A minibinder on the sheet of pig salivary lipocalin

We start with a 64-residue minibinder whose first and third helices lie against the strands and an adjoining loop of our target, pig salivary lipocalin. Every structure and binding effect here is computed, not measured.

The target: MKLLLLLCLGLTLASSHKEAGQDVVTSNFDASKIAGEWYSILLASDAKENIEENGSMRVFVEHIRVLDNSSLAFKFQRKVNGECTDFYAVCDKVGDGVYTVAYYGENKFRLLEVNYSDYVILHLVNVNGDKTFQLMEFYGRKPDVEPKLKDKFVEICQQYGIIKENIIDLTKIDRCFQLRGSGGVQESSAE

The starting design: SYEELYQYIVKLIFNQDDLNEEILEEVKKRVKNMKESDGDVSEEQFKYLEKAYKILIKEFEKAQ

Co-folded model of the target and the binder:
Amino acid sequence: MKLLLLLCLGLTLASSHKEAGQDVVTSNFDASKIAGEWYSILLASDAKENIEENGSMRVFVEHIRVLDNSSLAFKFQRKVNGECTDFYAVCDKVGDGVYTVAYYGENKFRLLEVNYSDYVILHLVNVNGDKTFQLMEFYGRKPDVEPKLKDKFVEICQQYGIIKENIIDLTKIDRCFQLRGSGGVQESSAE
Amino acid sequence: SYEELYQYIVKLIFNQDDLNEEILEEVKKRVKNMKESDGDVSEEQFKYLEKAYKILIKEFEKAQ
């Protein structure tokens, strides 16, 4: 009881500060405004092996479509044995900004905050048999974002018990940009 | 295989310009064959495959 109340209080304070941000929403998400092109910027997990090189969760989002039944369709890339490969998934809506998807187990993710023209932060819990882990993802409308947003992501990860050492800045690695419809080489731009 | 068919279906949902009646009929057949294959696909896998297929049908009907 007391520990749960402390966690709720901490989350409430963090949410209040984020809700006061410019054009940032934390509830009543409009999926039609989430659709379109995105870039994976930051990735974090309490099970680091899943986000390391060749890890199943080391994915690079390209595009989100909203389907008529309120599901989301994702196009993303992942390296498979060192080779960039396209992947697709459908995520079922189960609540306001809450979705489920089958991908190396059962995943439930929640949009924590969204600036429709700038970024998305989401939290995901994976269950695969008896094993479970958390994943935190930062998507940007552009291939990179300013440092203060990266610092915010780190702070949010720590609130979920994910240590800094388990946070990867994807802007520093190959994100399979050659497979994207835009044809951009983001690694060069990020320098 | 299940993964190949699932990826193909969701790719068609994503790239609807590639979708026509001939392709939809092909997908329908492959989904039926996978359902009728004893032990090749788990109940959970088929649940996701069938859901993706129903979405594909809906997208095709909308485009008509």

In what follows, residues numbered 63 or higher are the target's, and lower ones are the binder's. Helix 1 covers Y88 through V90 and sets F14 beside A73, while helix 3 runs from E106 past D92 to the loop at D68.

Design 1. We take V to Y at position 10, which rests on Y88, A89 and V90, and E to Y at position 44, near the like-charged E106. Compared with the starting design, the pair is predicted to reduce affinity. Y44 hydrogen-bonds to the G105 backbone, but the binder shifts and Y6 loses its bond to the V90 backbone. Position 10 may lack room for a ring.

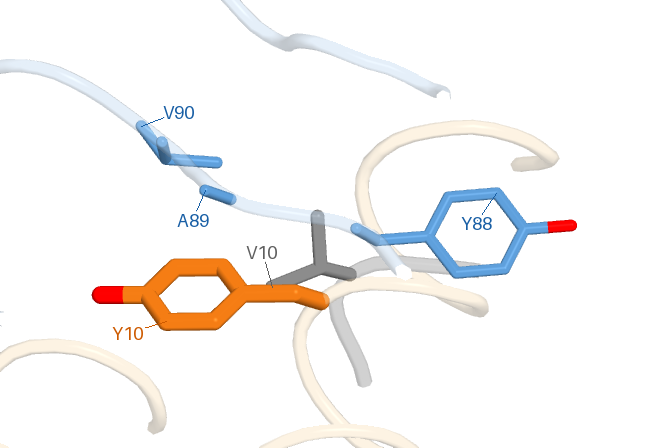
V to Y at position 10 beside Y88, A89 and V90, with the old side chain gray, the new one orange and target residues blue. Throughout, dashed lines are the polar contacts of just the one model drawn; the description keeps to bonds found in a majority of the models.

Design 2. Next come Q to V at position 7, which touches F87 and hydrogen-bonds to the Y88 backbone, and Y to K at position 48, which contacts A102 and E106. Predicted binding is impaired. In a shifted pose, K48 pairs with D92 and V7 only grazes Y88. Valine's side chain cannot hydrogen-bond, which may contribute.

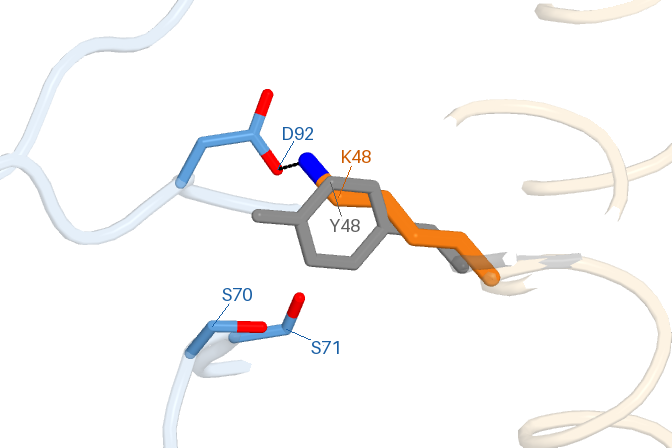
Y to K at position 48 near S71 and D92, with the old binder overlaid on the new pose.

Design 3. Consider K to A at position 51, salt-bridged to D92, and I to A at position 55, against L67 and N69. If these are introduced, binding is expected to weaken greatly. A51 makes no lasting contact and A55 hardly reaches L67, so alanine is probably too short at one or both sites.

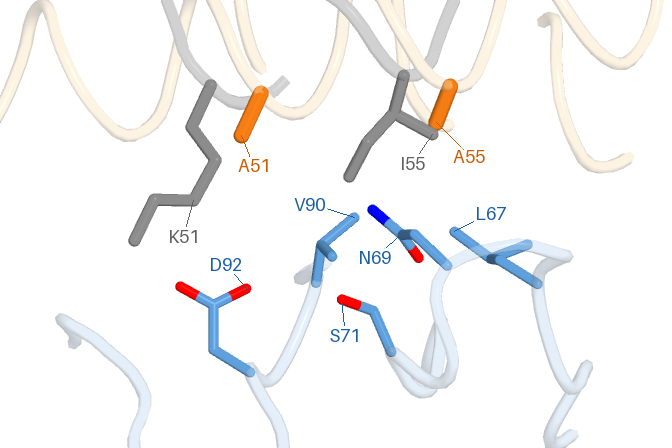
K to A at position 51 and I to A at position 55, with L67, N69 and D92.

Design 4. Now take Y to R at position 48, contacting A102 and E106, and A to V at position 52, which has no stable contact. There is reason to expect stronger binding. R48 keeps A102 and salt-bridges to E106, V52 meets V90, and E59 pairs with R65. Charge pairing and hydrophobic packing may both help. This becomes the running best.

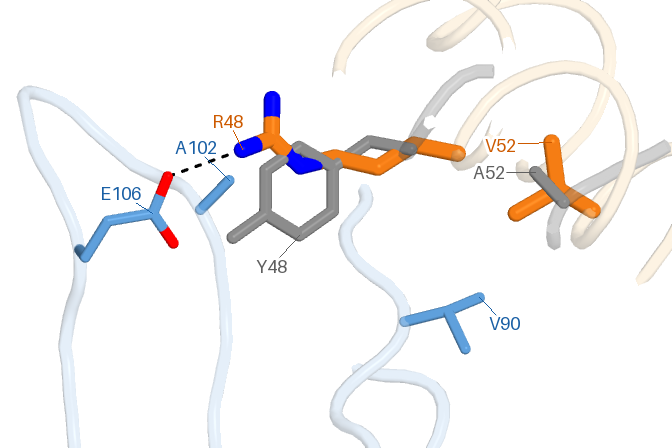
Y to R at position 48 and A to V at position 52, with V90, A102 and E106.

Design 5. We add I to L at position 13, whose backbone now hydrogen-bonds to R65, and I to V at position 57, off the interface. Compared with the running best, these are predicted to enhance affinity. The contacts stay the same and do not explain the gain. Both substitutions carry forward, alongside R48 and V52.

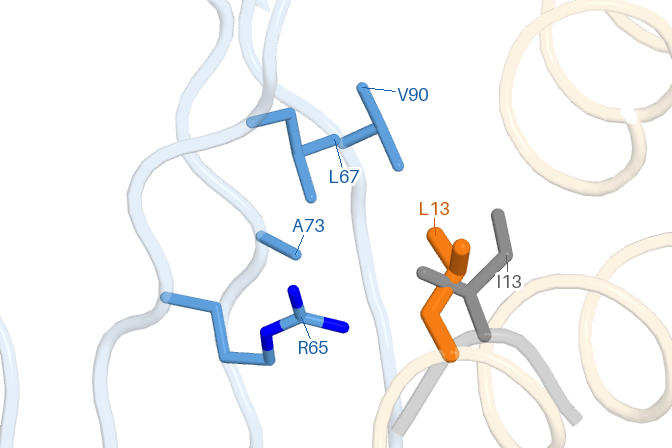
I to L at position 13, with R65, L67 and A73.

Design 6. Here we have I to L at position 55, against L67 and N69, and E to Y at position 59, paired with R65. Modelled binding is severely impaired. L55 loses L67, Y59 trades R65 for D68, and L13 also releases R65. The new loop contacts apparently cannot repay these losses.

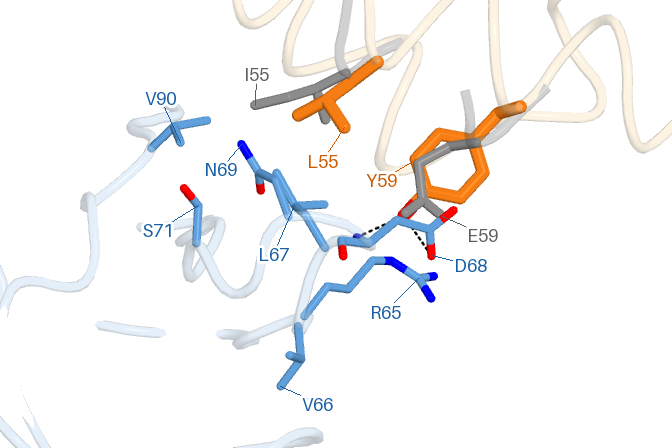
I to L at position 55 and E to Y at position 59, with R65, L67, D68 and N69.

Design 7. Take Q to F at position 7, on F87 and Y88, and F to Y at position 14, nestled among H63, R65, A73, F74, K75 and Y88. With both introduced, binding is predicted to weaken sharply. The binder cannot be placed reliably, so there are no contacts to tell us why.

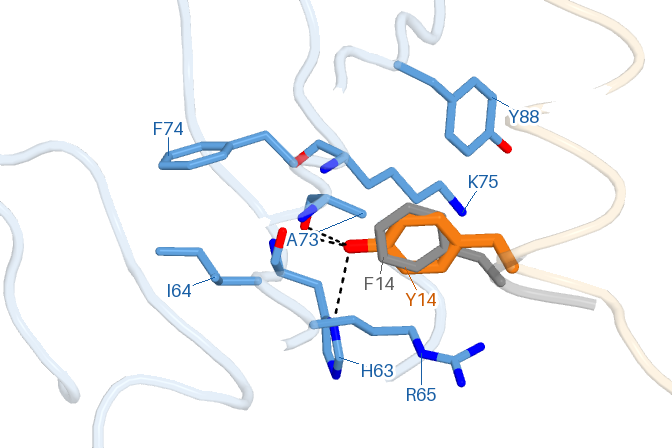
F to Y at position 14, with H63, R65, A73, K75 and Y88.

Design 8. We try Y to S at position 6, which touches A89 and bonds to the V90 backbone, and E to D at position 59, R65's partner. We can expect much weaker binding. S6 has no steady contact, and although D59 keeps R65, K62 loses its salt bridge with D68. Either shortening could be responsible.

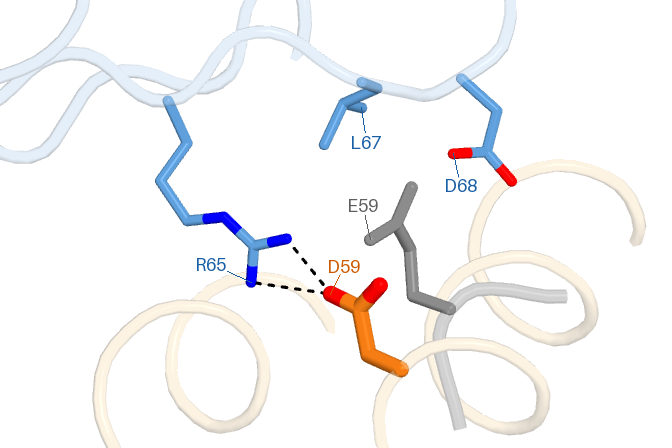
E to D at position 59, with R65, L67 and D68.

Design 9. Next are Y to I at position 6 and V to D at position 52, both sites that contact V90. The pair is predicted to reduce affinity greatly. I6 loses hold of the target and D52 only brushes V90. Likely costs are the missing hydrogen bond and a charge facing a nonpolar side chain.

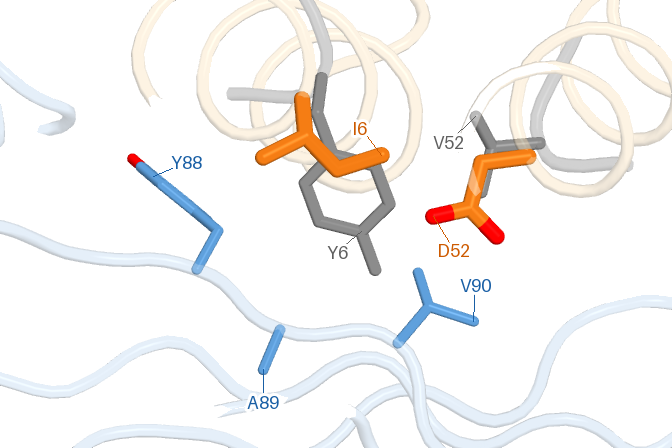
Y to I at position 6 and V to D at position 52, with Y88, A89 and V90.

Design 10. E to D at position 59, R65's partner, returns with K to V at position 62, which pairs with D68. Computed binding is heavily impaired. D59 again holds R65, but V62 makes no stable contact. Both designs with D59 lose the D68 bridge, so that loss may matter, as may the shorter acid itself.

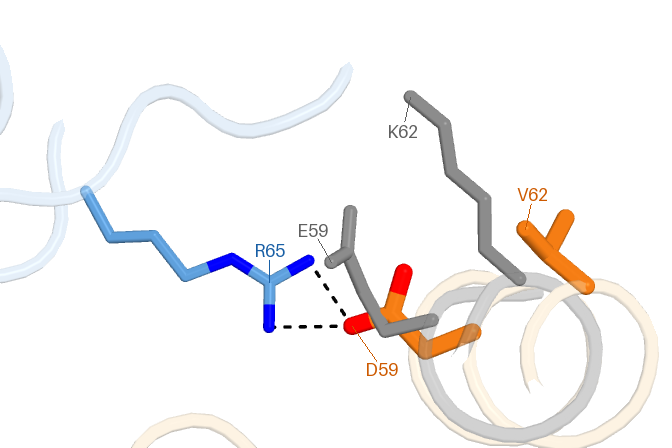
E to D at position 59 and K to V at position 62, with R65, the old binder overlaid on the new pose.

Design 11. Consider Q to Y at position 7, bonded to the Y88 backbone, and I to M at position 55, on L67 and N69. If we introduce these, predicted binding falls steeply. Y7 touches Y88 without that bond, M55 trades L67 for V90, and Y6 loses its contacts. Both helices seem less well seated.

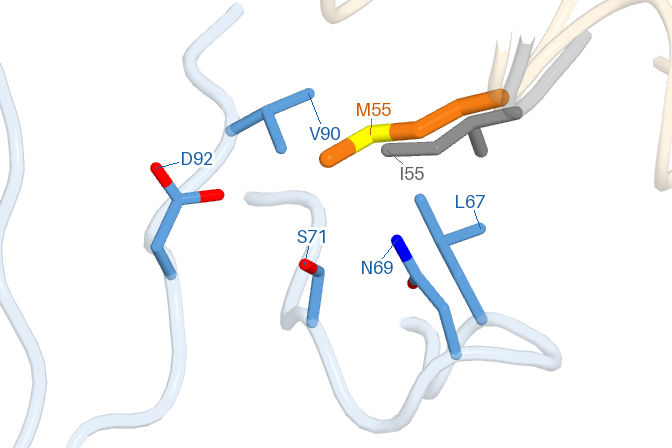
I to M at position 55, with L67, N69 and V90.

Design 12. Now come Q to M at position 7 and K to V at position 11, both resting on Y88. There is reason to expect weaker binding. Both replacements still touch Y88, but the binder moves and its hydrogen bonds to the Y88 and V90 backbones disappear. Nonpolar contact seems a poor substitute for them.

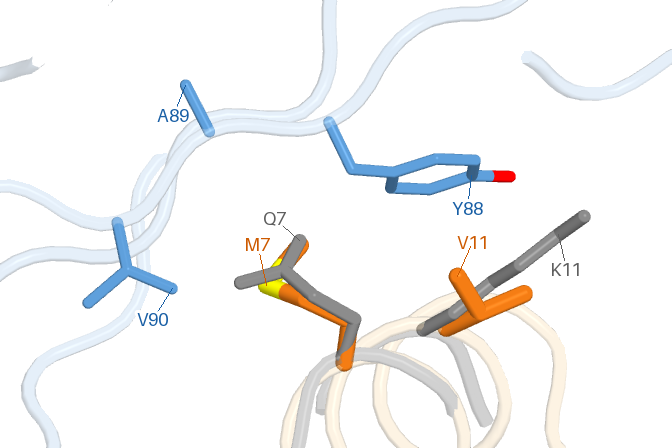
Q to M at position 7 and K to V at position 11, with Y88 and V90, the old binder overlaid on the new pose.

Design 13. We make F to I at position 14, in the patch around A73, and R to K at position 48, on A102 and E106. Against the running best, these are predicted to reduce affinity. I14 misses F74 and K75, K48 keeps only A102, and E59 releases R65. The ring's breadth and arginine's reach may both matter.

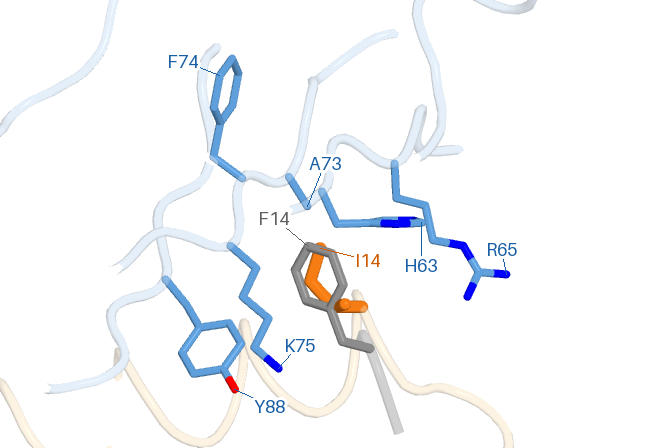
F to I at position 14, with H63, A73, F74, K75 and Y88.

Design 14. Take K to R at position 11, on Y88, and K to S at position 58, which just skims D68. Predicted binding is about the same, and the running best stands. R11 still lies on Y88 and S58 still skims D68, suggesting some tolerance at these sites.

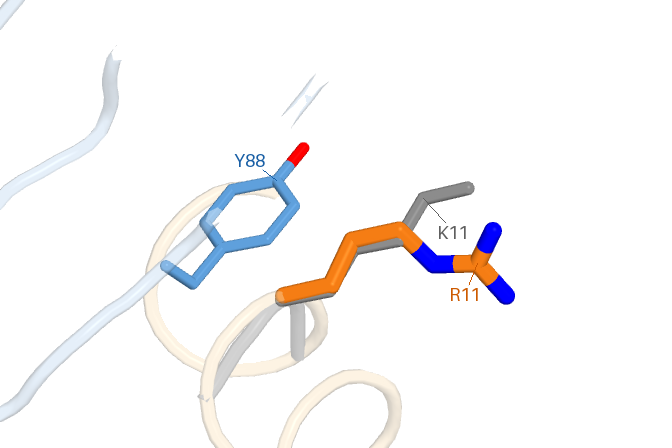
K to R at position 11, beside Y88.

Design 15. K to R at position 11, on Y88, now accompanies R to I at position 48, on A102 and E106. With these in place, binding is expected to weaken. R11 keeps Y88, while I48 has no lasting contact. Since R11 appears tolerated in the previous design, position 48 is the likelier cause.

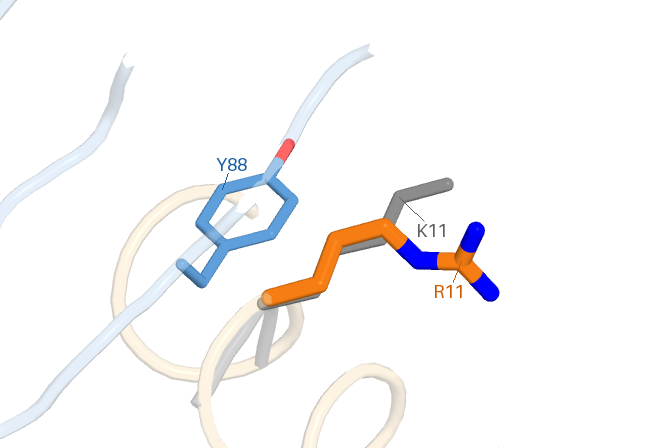
K to R at position 11, with the target's Y88.

Design 16. Here are Q to N at position 7, on F87 and Y88, and I to T at position 55, on L67 and N69. We can expect far weaker binding. N7 keeps the backbone hydrogen bond but loses the packing, T55 scarcely reaches its neighbors, and E59 releases R65. Both side chains may be too small.

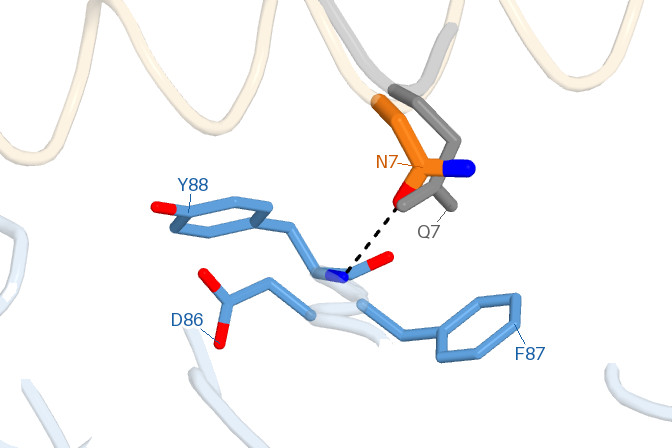
Q to N at position 7, with D86, F87 and Y88.

Design 17. We try V to F at position 10, over Y88 through V90, and E to K at position 59, paired with R65. These are predicted to reduce affinity drastically. No trustworthy pose emerges, so crowding by the ring and repulsion from R65 remain guesses.

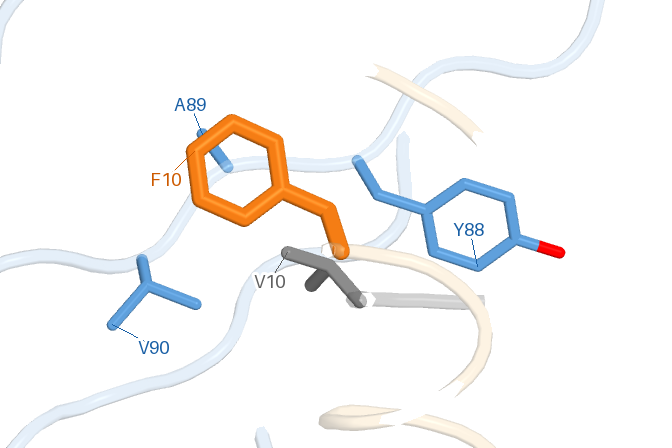
V to F at position 10, with Y88, A89 and V90.

Design 18. Consider Y to F at position 6, bonded to the V90 backbone, and K to Y at position 51, paired with D92. Modelled binding is impaired. F6 touches V90 without the bond, Y51 hydrogen-bonds to N69 and S71, R48 swings from E106 to D92, and V52 leaves V90. The new polar network apparently falls short of the old.

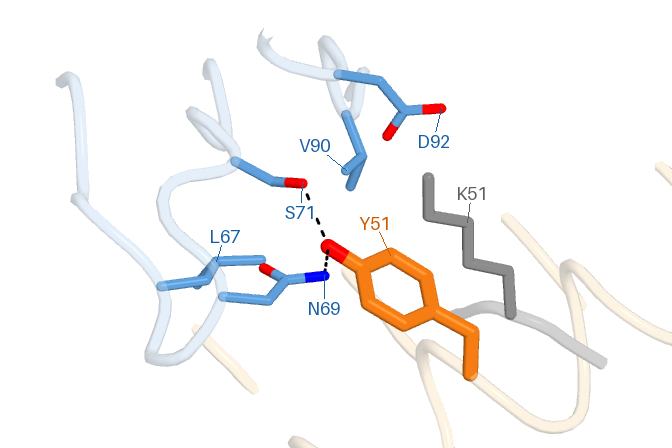
K to Y at position 51, with N69, S71 and D92.

Our best overall is design 5, predicted to bind far better than the start. It carries I to L at position 13, Y to R at position 48, A to V at position 52 and I to V at position 57.

Its sequence: SYEELYQYIVKLLFNQDDLNEEILEEVKKRVKNMKESDGDVSEEQFKRLEKVYKILVKEFEKAQ

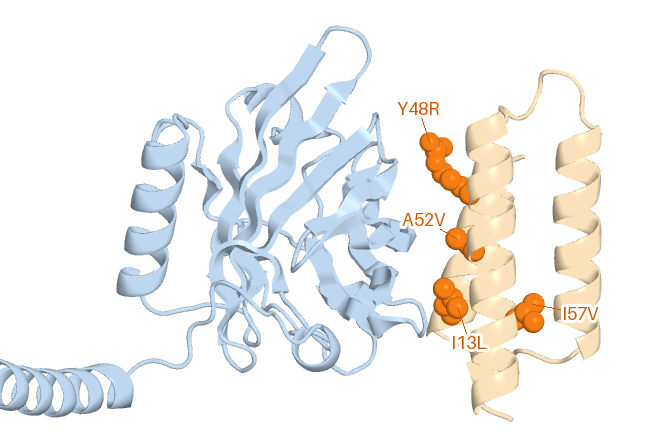
The final complex, with the target pale blue, the binder pale orange and the substituted side chains as orange spheres.

So what does this target want? Substitutions come in pairs here, so individual roles are inferences. On helix 1, the predictions favor Y6 and Q7 hydrogen-bonding to the backbone of V90 and Y88, a compact V10, and the broad ring of F14 around A73. Position 11 seems to accept K or R.

On helix 3, they favor nonpolar V52 and I55 against V90 and L67, flanked by complementary charges: R48 with E106, K51 with D92, E59 with R65 and K62 with D68. L13 and V57 are favored together, for no evident reason. The predictions argue against rings at positions 7 and 10, an acid facing V90, shortening the side chains that carry the interface, and giving up backbone hydrogen bonds or salt bridges for contacts elsewhere.